Fitting a minibinder to a strand edge and a helix face

How can a small protein satisfy an exposed backbone and cover a greasy surface at the same time? That is the problem posed by this site on a DUF6291 domain-containing protein from Eubacteriales. The edge of a strand offers hydrogen bonds that demand precise alignment, while the neighbouring helices present aromatic and aliphatic side chains mixed with polar ones.

Target sequence: MRNEKKSFLIYFDNAPMINGLPPEQRGWLFSALLDYGSRVSRENLTSETALSLYPQLDSQAQMVFRFIASTIDRDTQRWLQRQRAGEERRRTREGERPSSSAACSAQALQEQAERERLRRVLELSKGIQ

Starting binder, 63 residues: SSYYLEITFLGKKLSEESTKILAELIVTALAKAKGKKLSEEDIKEIKKEAKKAGIDVKVRKDD

Modelled complex:
């Protein structure tokens, strides 16, 4: 029996990037994200290798997909770390420490900065005022 | 302090048609919200359509 991650997250801060796409591309993007999220924990997919699965995405939508999917990838890694921690408890009683919240904080700041940069790029390419 | 959608797969295979309908609702709701809370009406409609597609959607806050 294999444990599979059954959920993923889409942050509201991603909304400007999504809403900057043409309406049809927004639909294709969300469809791709749902499909990717349903596969990523049980298949060896990454946000980079998965783009070939979603040929309906134009270049702007691919950029947004890569960013949001990379967040899904990071959430999947955290989920896998929890699985590994469970296995390590079976092997050793003592003391593997819980994951560091400092590492999570640094990652969140980096994601915020990248999200803002991508938003600017998409606005410039769309010409939105 | 960010709001997010937690999308959970209920085990049914997603159809392309259901996914497109759900995607349209979510995108429209996010555009109306402009980074703030979704309206209760939008959340209710998204959850209703998501359930048809085999998906549970929750709106949560990451503090």
């Amino acid at each position: 029996m294999r444990n599979e991650k059954k959920s993923f997250l889409i942050y509201f801060d991603n909304a400007p990037m999504i809403n900057g796409l043409p309406p049809e591309q927004r639909g294709w993007l969300f469809s791709a994200l749902l499909d990717y999220g349903s596969r990523v924990s049980r298949e060896n997919l990454t946000s980079e290798t998965a783009l070939s699965l979603y040929p309906q995405l134009d270049s702007q939508a691919q950029m947004v997909f890569r960013f949001i999917a990379s967040t899904i990838d990071r959430d999947t890694q955290r989920w896998l770390q929890r699985q590994r921690a469970g296995e390590e408890r079976r092997r050793t009683r003592e003391g593997e420490r819980p994951s560091s919240s400092a590492a999570c904080s640094a990652q969140a700041l980096q994601e915020q900065a990248e999200r803002e940069r991508l938003r600017r790029v998409l606005e410039l390419s769309k010409g939105i005022q | 302090s960010s709001y997010y959608l937690e999308i959970t797969f209920l085990g049914k295979k997603l159809s392309e048609e259901s996914t497109k309908i759900l995607a349209e609702l979510i995108v429209t709701a996010l555009a109306k919200a402009k980074g703030k809370k979704l309206s209760e009406e939008d959340i209710k409609e998204i959850k209703k359509e998501a359930k048809k597609a085999g998906i549970d959607v929750k709106v949560r806050k990451d503090d």

The binder pairs its first strand with the target's, from target K6 to F12, and lays its first helix across target F30 and L34. Every structure and effect described here is computed by a predictive model, not measured. Each variant is built on and compared with the best design so far, called the template, and substitutions always refer to the binder.

1. Is the F9T+L30V+K36M variant predicted to be the better binder? No, it is predicted to be far worse. In the template, binder F9 rests against target F8, G37 and S38, while binder L30 covers target F12 and binder K36 grazes it. The variant cannot be placed reliably on the target, so its contacts are unknown. Shrinking hydrophobic side chains at both ends of the site is a plausible cause, though no single substitution can be blamed.

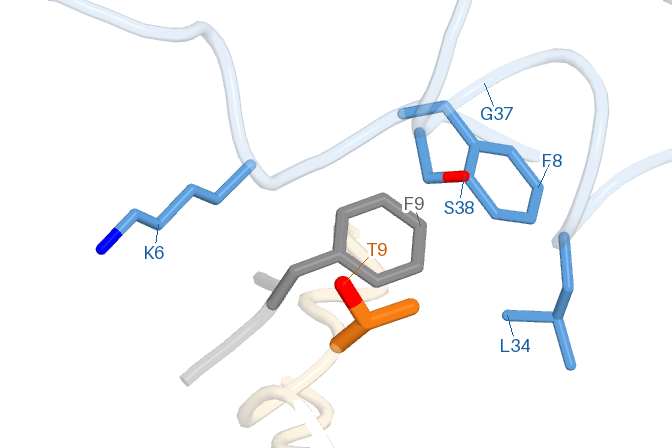
F9T beside target K6, F8, L34, G37 and S38, with the old side chain in gray, the new one in orange and target residues in blue. Dashes in these pictures mark polar contacts in a single prediction; the text counts only contacts that most of the models share.

2. What is the verdict on E16L? It is predicted to be beneficial. The glutamate, in the binder's helix, only brushes target W28. Leucine settles against target S31 and hydrogen bonds to it through its backbone. Binder T19 also gains a hydrogen bond to that serine, and binder K20 reaches target G27. Leucine is easier to bury than a charged group, which may let this stretch of helix sit closer. This variant becomes the template.

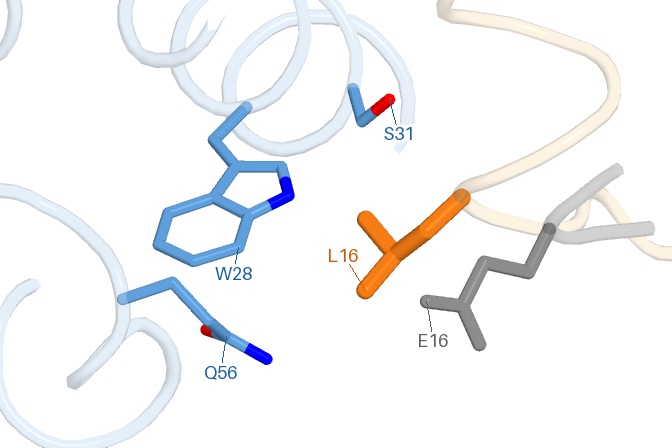
E16L with target W28, S31 and Q56.

3. Suppose V27M is introduced: what happens to binding? It probably weakens. Valine, further along the helix, touches target I18, R26 and F30. Methionine keeps I18 and F30 but loses R26, while binder L16 gives up its hydrogen bond to target S31 and binder K20 leaves target G27. In these surroundings, the longer side chain may nudge the helix out of place.

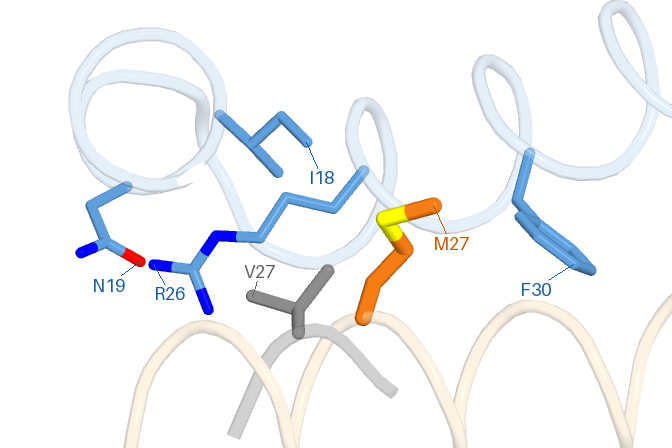
V27M with target I18, N19, R26 and F30.

4. How would I7F+K20V+V27M change the interaction with the target? It is expected to weaken it greatly. On the binder's strand, F7 keeps the backbone pairing but trades target F30 for I10. On the helix, V20 lacks the lysine's contact with target W28, and M27 leaves target R26 while reaching A15 and N19. The new side chains may fit poorly together, but their separate costs are unknown.

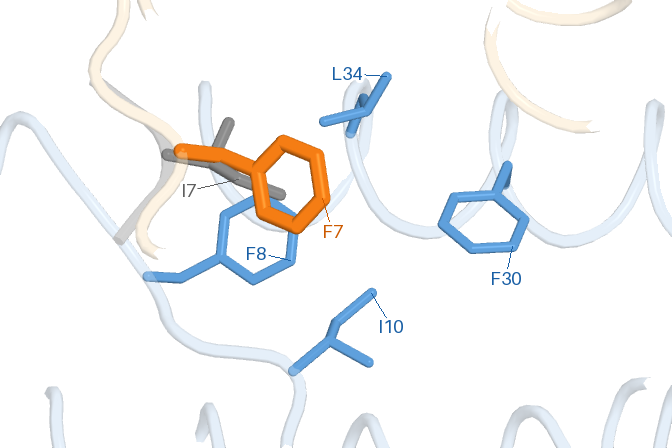
I7F with target F8, I10, F30 and L34.

5. Is E6D+A23G+E24R predicted to improve on the template? No, it comes out far worse. Binder D6 still touches target L9, but G23 retains little of alanine's contact with target F30, and R24 finds no stable partner where glutamate grazed target P23. Binder K20 also loses target G27. Glycine removes a methyl group and tends to loosen a helix, which may be costly when nothing fills the space.

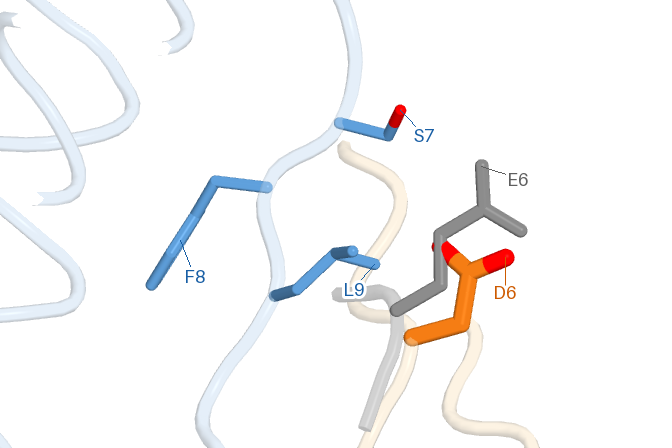
E6D with target S7, F8 and L9.

6. And the verdict on I7F+V27M+D62E? Detrimental, by prediction. Binder F7 adds target I10 to the isoleucine's contacts, and E62, near the binder's end, makes a faint new contact with target Y11. Against that, binder M27 again loses target R26, and binder T8 separates from target S7. The result resembles V27M alone, suggesting that the other substitutions do not make up for it.

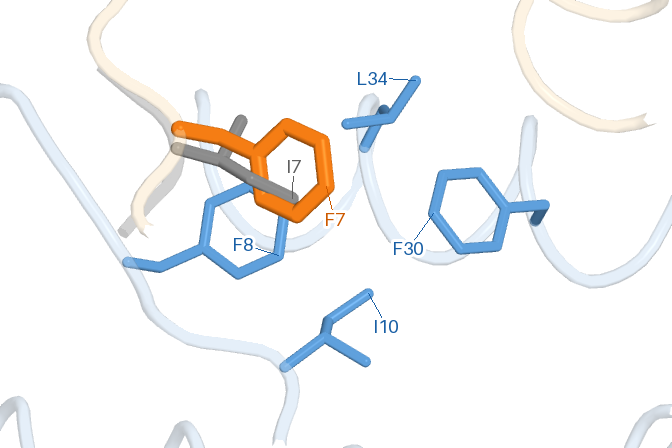
I7F among target F8, I10, F30 and L34.

7. Suppose the binder carries I7F+L14V+T19I: how does it fare? Its binding likely weakens. Binder F7 swaps target F30 for I10, and the loop residue V14 loses leucine's light touch on target L34 and D35. Binder I19 lies against target F30, S31 and L34, but has no hydroxyl to hydrogen bond with the serine. Binder L16 loses its bond there too, so the added hydrophobic contact may not repay the polar loss.

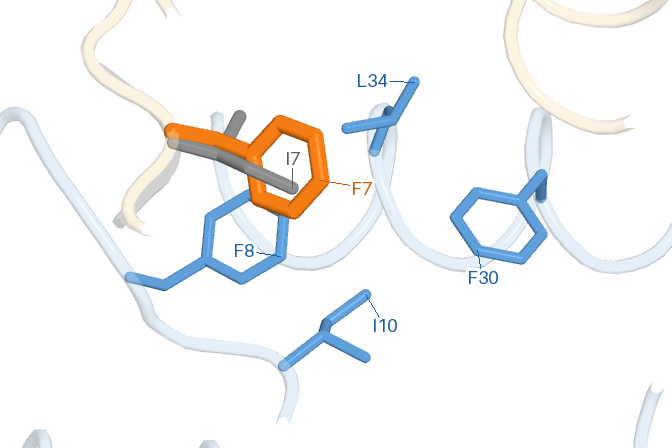
I7F alongside target F8, I10, F30 and L34.

8. How would S2D+E6L+E24L affect the interaction? It is predicted to weaken it. Binder L6 touches target L9 just as glutamate does. Binder D2 loses serine's faint contacts with target Y11 and D13, and binder L24 has no lasting partner, although binder A23 gains target G27. An aspartate near target D13 could be repelled, but these small contact changes do not clearly explain the result.

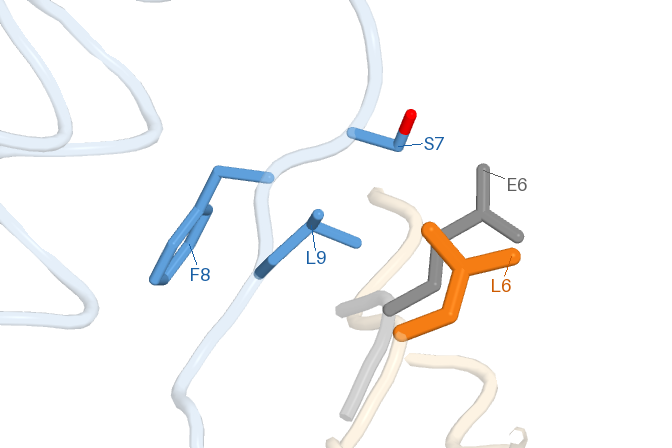
E6L with target S7, F8 and L9.

9. Is Y3F+K20L+L30K expected to bind better? No, it is expected to be far worse. In the template, binder Y3 and L30 both lean on target F12, and binder K20 lies along target G27 and W28. No dependable arrangement emerges for the variant. Placing a charged lysine in the hydrophobic cluster around target F12 is a likely problem, though it is not tested alone.

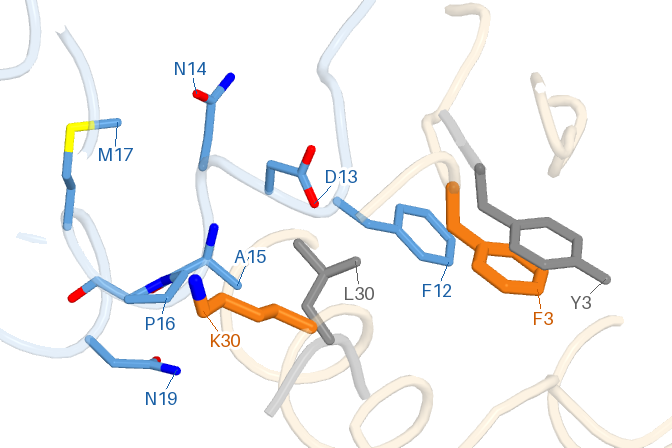
L30K and Y3F, laid onto the earlier design's pose, near target F12, D13, A15 and N19.

10. What is the verdict on I7F+T8I+V27M? The prediction is unfavorable. Binder I8 keeps threonine's contact with target S7, and binder E6 gains a hydrogen bond to that serine. However, binder positions 7 and 27 both lose target F30, with M27 turning toward target A15 and N19, and binder L16 loses its bond to target S31. Gains along the strand apparently do not offset a poorer fit to the target's helix.

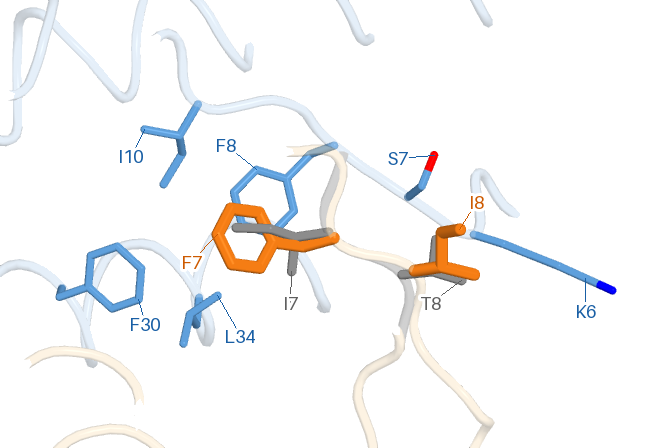
I7F and T8I with target K6, S7, F8, I10, F30 and L34.

11. Suppose F9A+L16R+V59A is introduced: what becomes of binding? It probably weakens sharply. Binder A9 keeps the backbone bond to target K6 but loses the ring's contacts with target F8, G37 and S38. Binder R16 leaves target S31, binder T19 loses its bond to that serine, and binder A59 no longer grazes target F12. Backbone pairing seems insufficient once the surrounding side-chain contacts are stripped away.

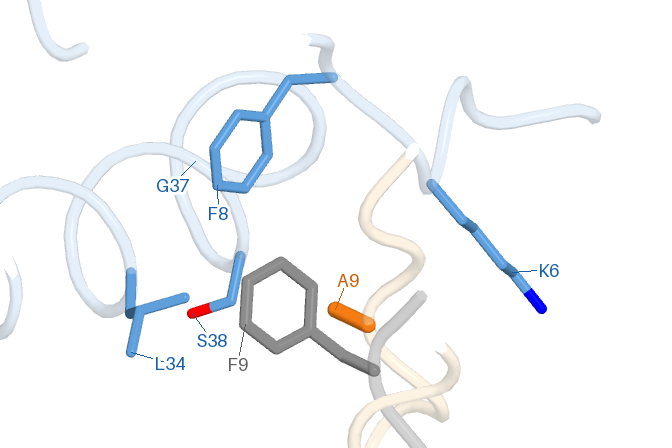
F9A with target K6, F8, L34, G37 and S38.

12. How would L14Q+V27R+I55K alter the interaction? The modelled interaction becomes much weaker. Binder Q14 only skims target S38, while K55, on the binder's second strand, makes fuller contact with target L34. Binder R27 retains valine's partners but brings a positive charge close to target R26. Repulsion may help explain why binder L16 and T19 lose their hydrogen bonds to target S31, although the other substitutions could contribute.

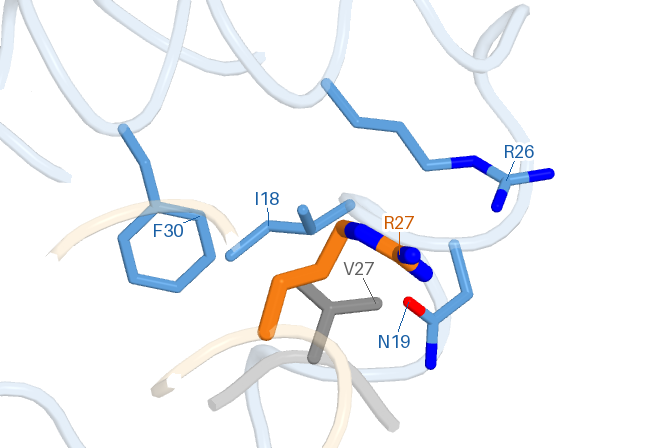
V27R with target I18, N19, R26 and F30.

13. Is the I7F+F9Y+E24M variant predicted to be the better binder? Yes, it is predicted to be better. Binder F7 adds target I10 while keeping F8, F30 and L34. Binder Y9 preserves the backbone bond to target K6, and its ring now lies by target S38 and R42. Binder M24 rests on target G27, where glutamate only brushed target P23. Broader coverage may explain the gain, but the credit cannot be divided. All three substitutions join E16L in the template.

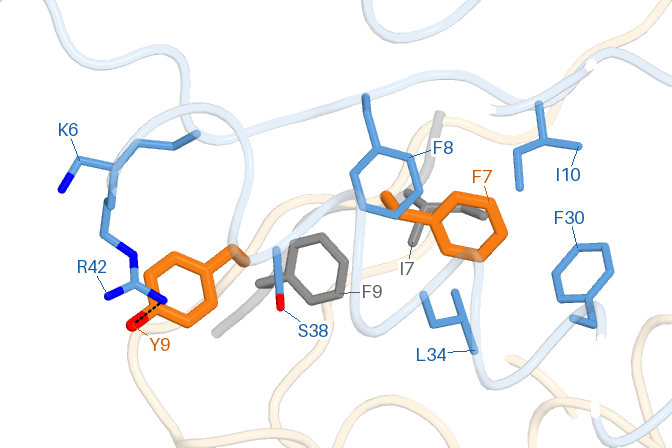
I7F and F9Y with target K6, F8, I10, F30, L34, S38 and R42.

14. What is the verdict on A23G+V27M+V59K? Beneficial, as computed. Binder G23 gives up alanine's firm contacts with target G27, F30 and S31, but binder M27 keeps target I18, R26 and F30 and extends to I10 and L29. Binder K59 makes fuller contact with target F12, while binder F7 loses target L34. G23 and M27 appear separately in earlier losing variants, so glycine may be making room for methionine. K59 and the changed template could also matter. All three are carried forward.

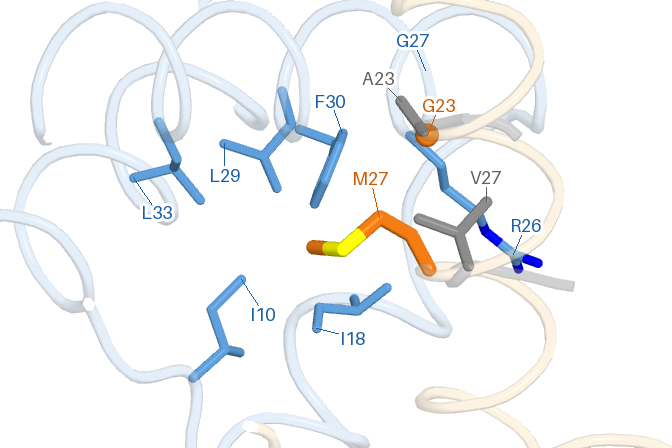
V27M and A23G with target I10, I18, R26, G27, L29, F30 and L33.

15. Suppose M24E+A33V+D62E is added: what happens to binding? It likely improves. Back to glutamate, binder position 24 touches target P23 and G27 just as methionine does in the current template. The binder's loop residue V33 keeps alanine's contact with target F12, and binder E62 lightly touches target R78 as well as Y11. Valine may cover the ring more fully, but the contacts change too little to explain the gain. This variant becomes the template.

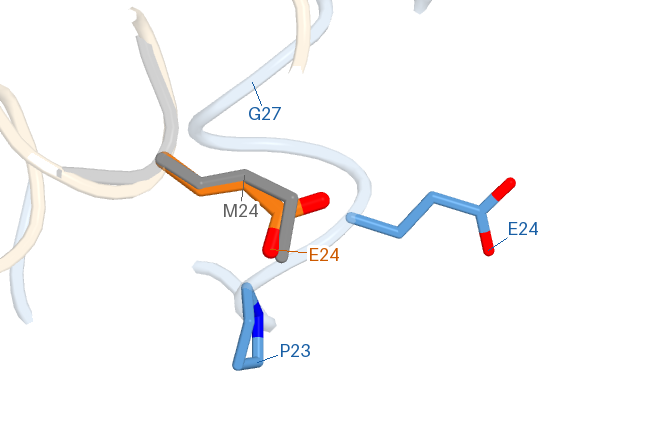
M24E with target P23, E24 and G27.

16. How would L5I+G23I+M27W change the interaction? It is predicted to weaken it severely. In the template, binder L5 pairs with the backbone of target I10 and touches target F12, while binder G23 and M27 face the region around target F30. The variant has no trustworthy placement. Enlarging neighbours on the same helix face could overcrowd that region, and the branching of I5 could disturb the fit beside the strand.

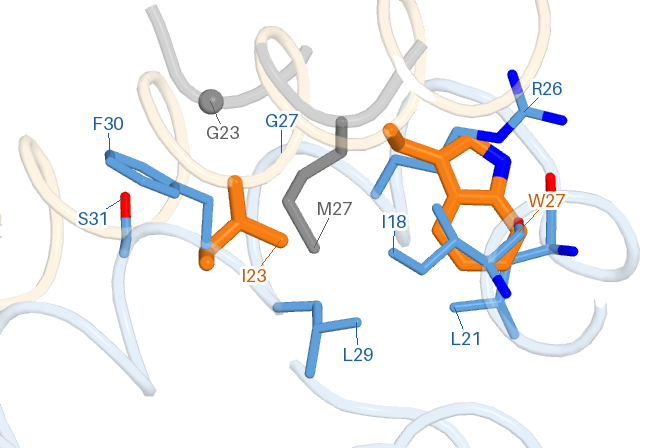
M27W and G23I, laid onto the earlier design's pose, near target I18, R26, G27, L29 and F30.

17. Is F7I+Y9F+L16E predicted to bind better than the template? No, it is predicted to be worse. These substitutions restore the starting residues. Binder I7 loses target I10, and binder F9 lacks the hydroxyl that, in this template, bonds to the backbone of target L34 and S38. Binder E16 exchanges target S31 and Y54 for contact with W28 and a hydrogen bond to Q56, and the backbone bonds from binder positions 16, 19 and 20 to target S31 disappear. The new contacts apparently do not replace those lost.

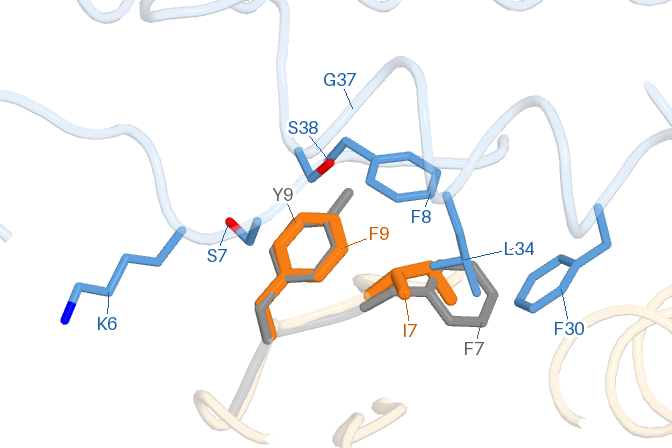
Y9F and F7I with target K6, S7, F8, F30, L34, G37 and S38.

The best design overall is variant 15, which carries I7F+F9Y+E16L+A23G+V27M+A33V+V59K+D62E. It is predicted to bind far better than the start, and its interface is modelled with confidence.

Final sequence: SSYYLEFTYLGKKLSLESTKILGELIMTALAKVKGKKLSEEDIKEIKKEAKKAGIDVKKRKED

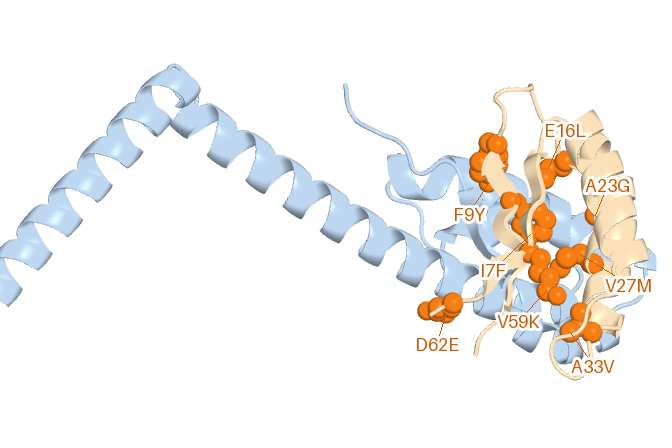
The whole final complex, with the target in pale blue, the binder in pale orange and side chains that differ from the start as orange spheres.

What does this target want from a binder? The predictions favor a strand whose positions 3, 5, 7 and 9 pair with the backbone of target F12, I10, F8 and K6. The best combination has phenylalanine at 7, reaching target I10 and F30, and tyrosine at 9, offering both a ring and a hydroxyl. Target F12 is surrounded by binder Y3, L5, L30, V33 and L38, with K59 alongside.

On the binder's helix, the predictions favor leucine at 16, the only substitution to help when tried alone, and threonine at 19, both associated with hydrogen bonds to target S31. Position 27 suits a hydrophobic side chain matched to the available room: valine in the earlier template with alanine at 23, and methionine in the later one with glycine there.

The predictions disfavor variants with a small residue at 9, a positive charge at 16, 27 or 30, no hydroxyl at 19, or bulky residues at both 23 and 27. Those warnings come from combined substitutions, so they are best applied with the neighbouring side chains in view.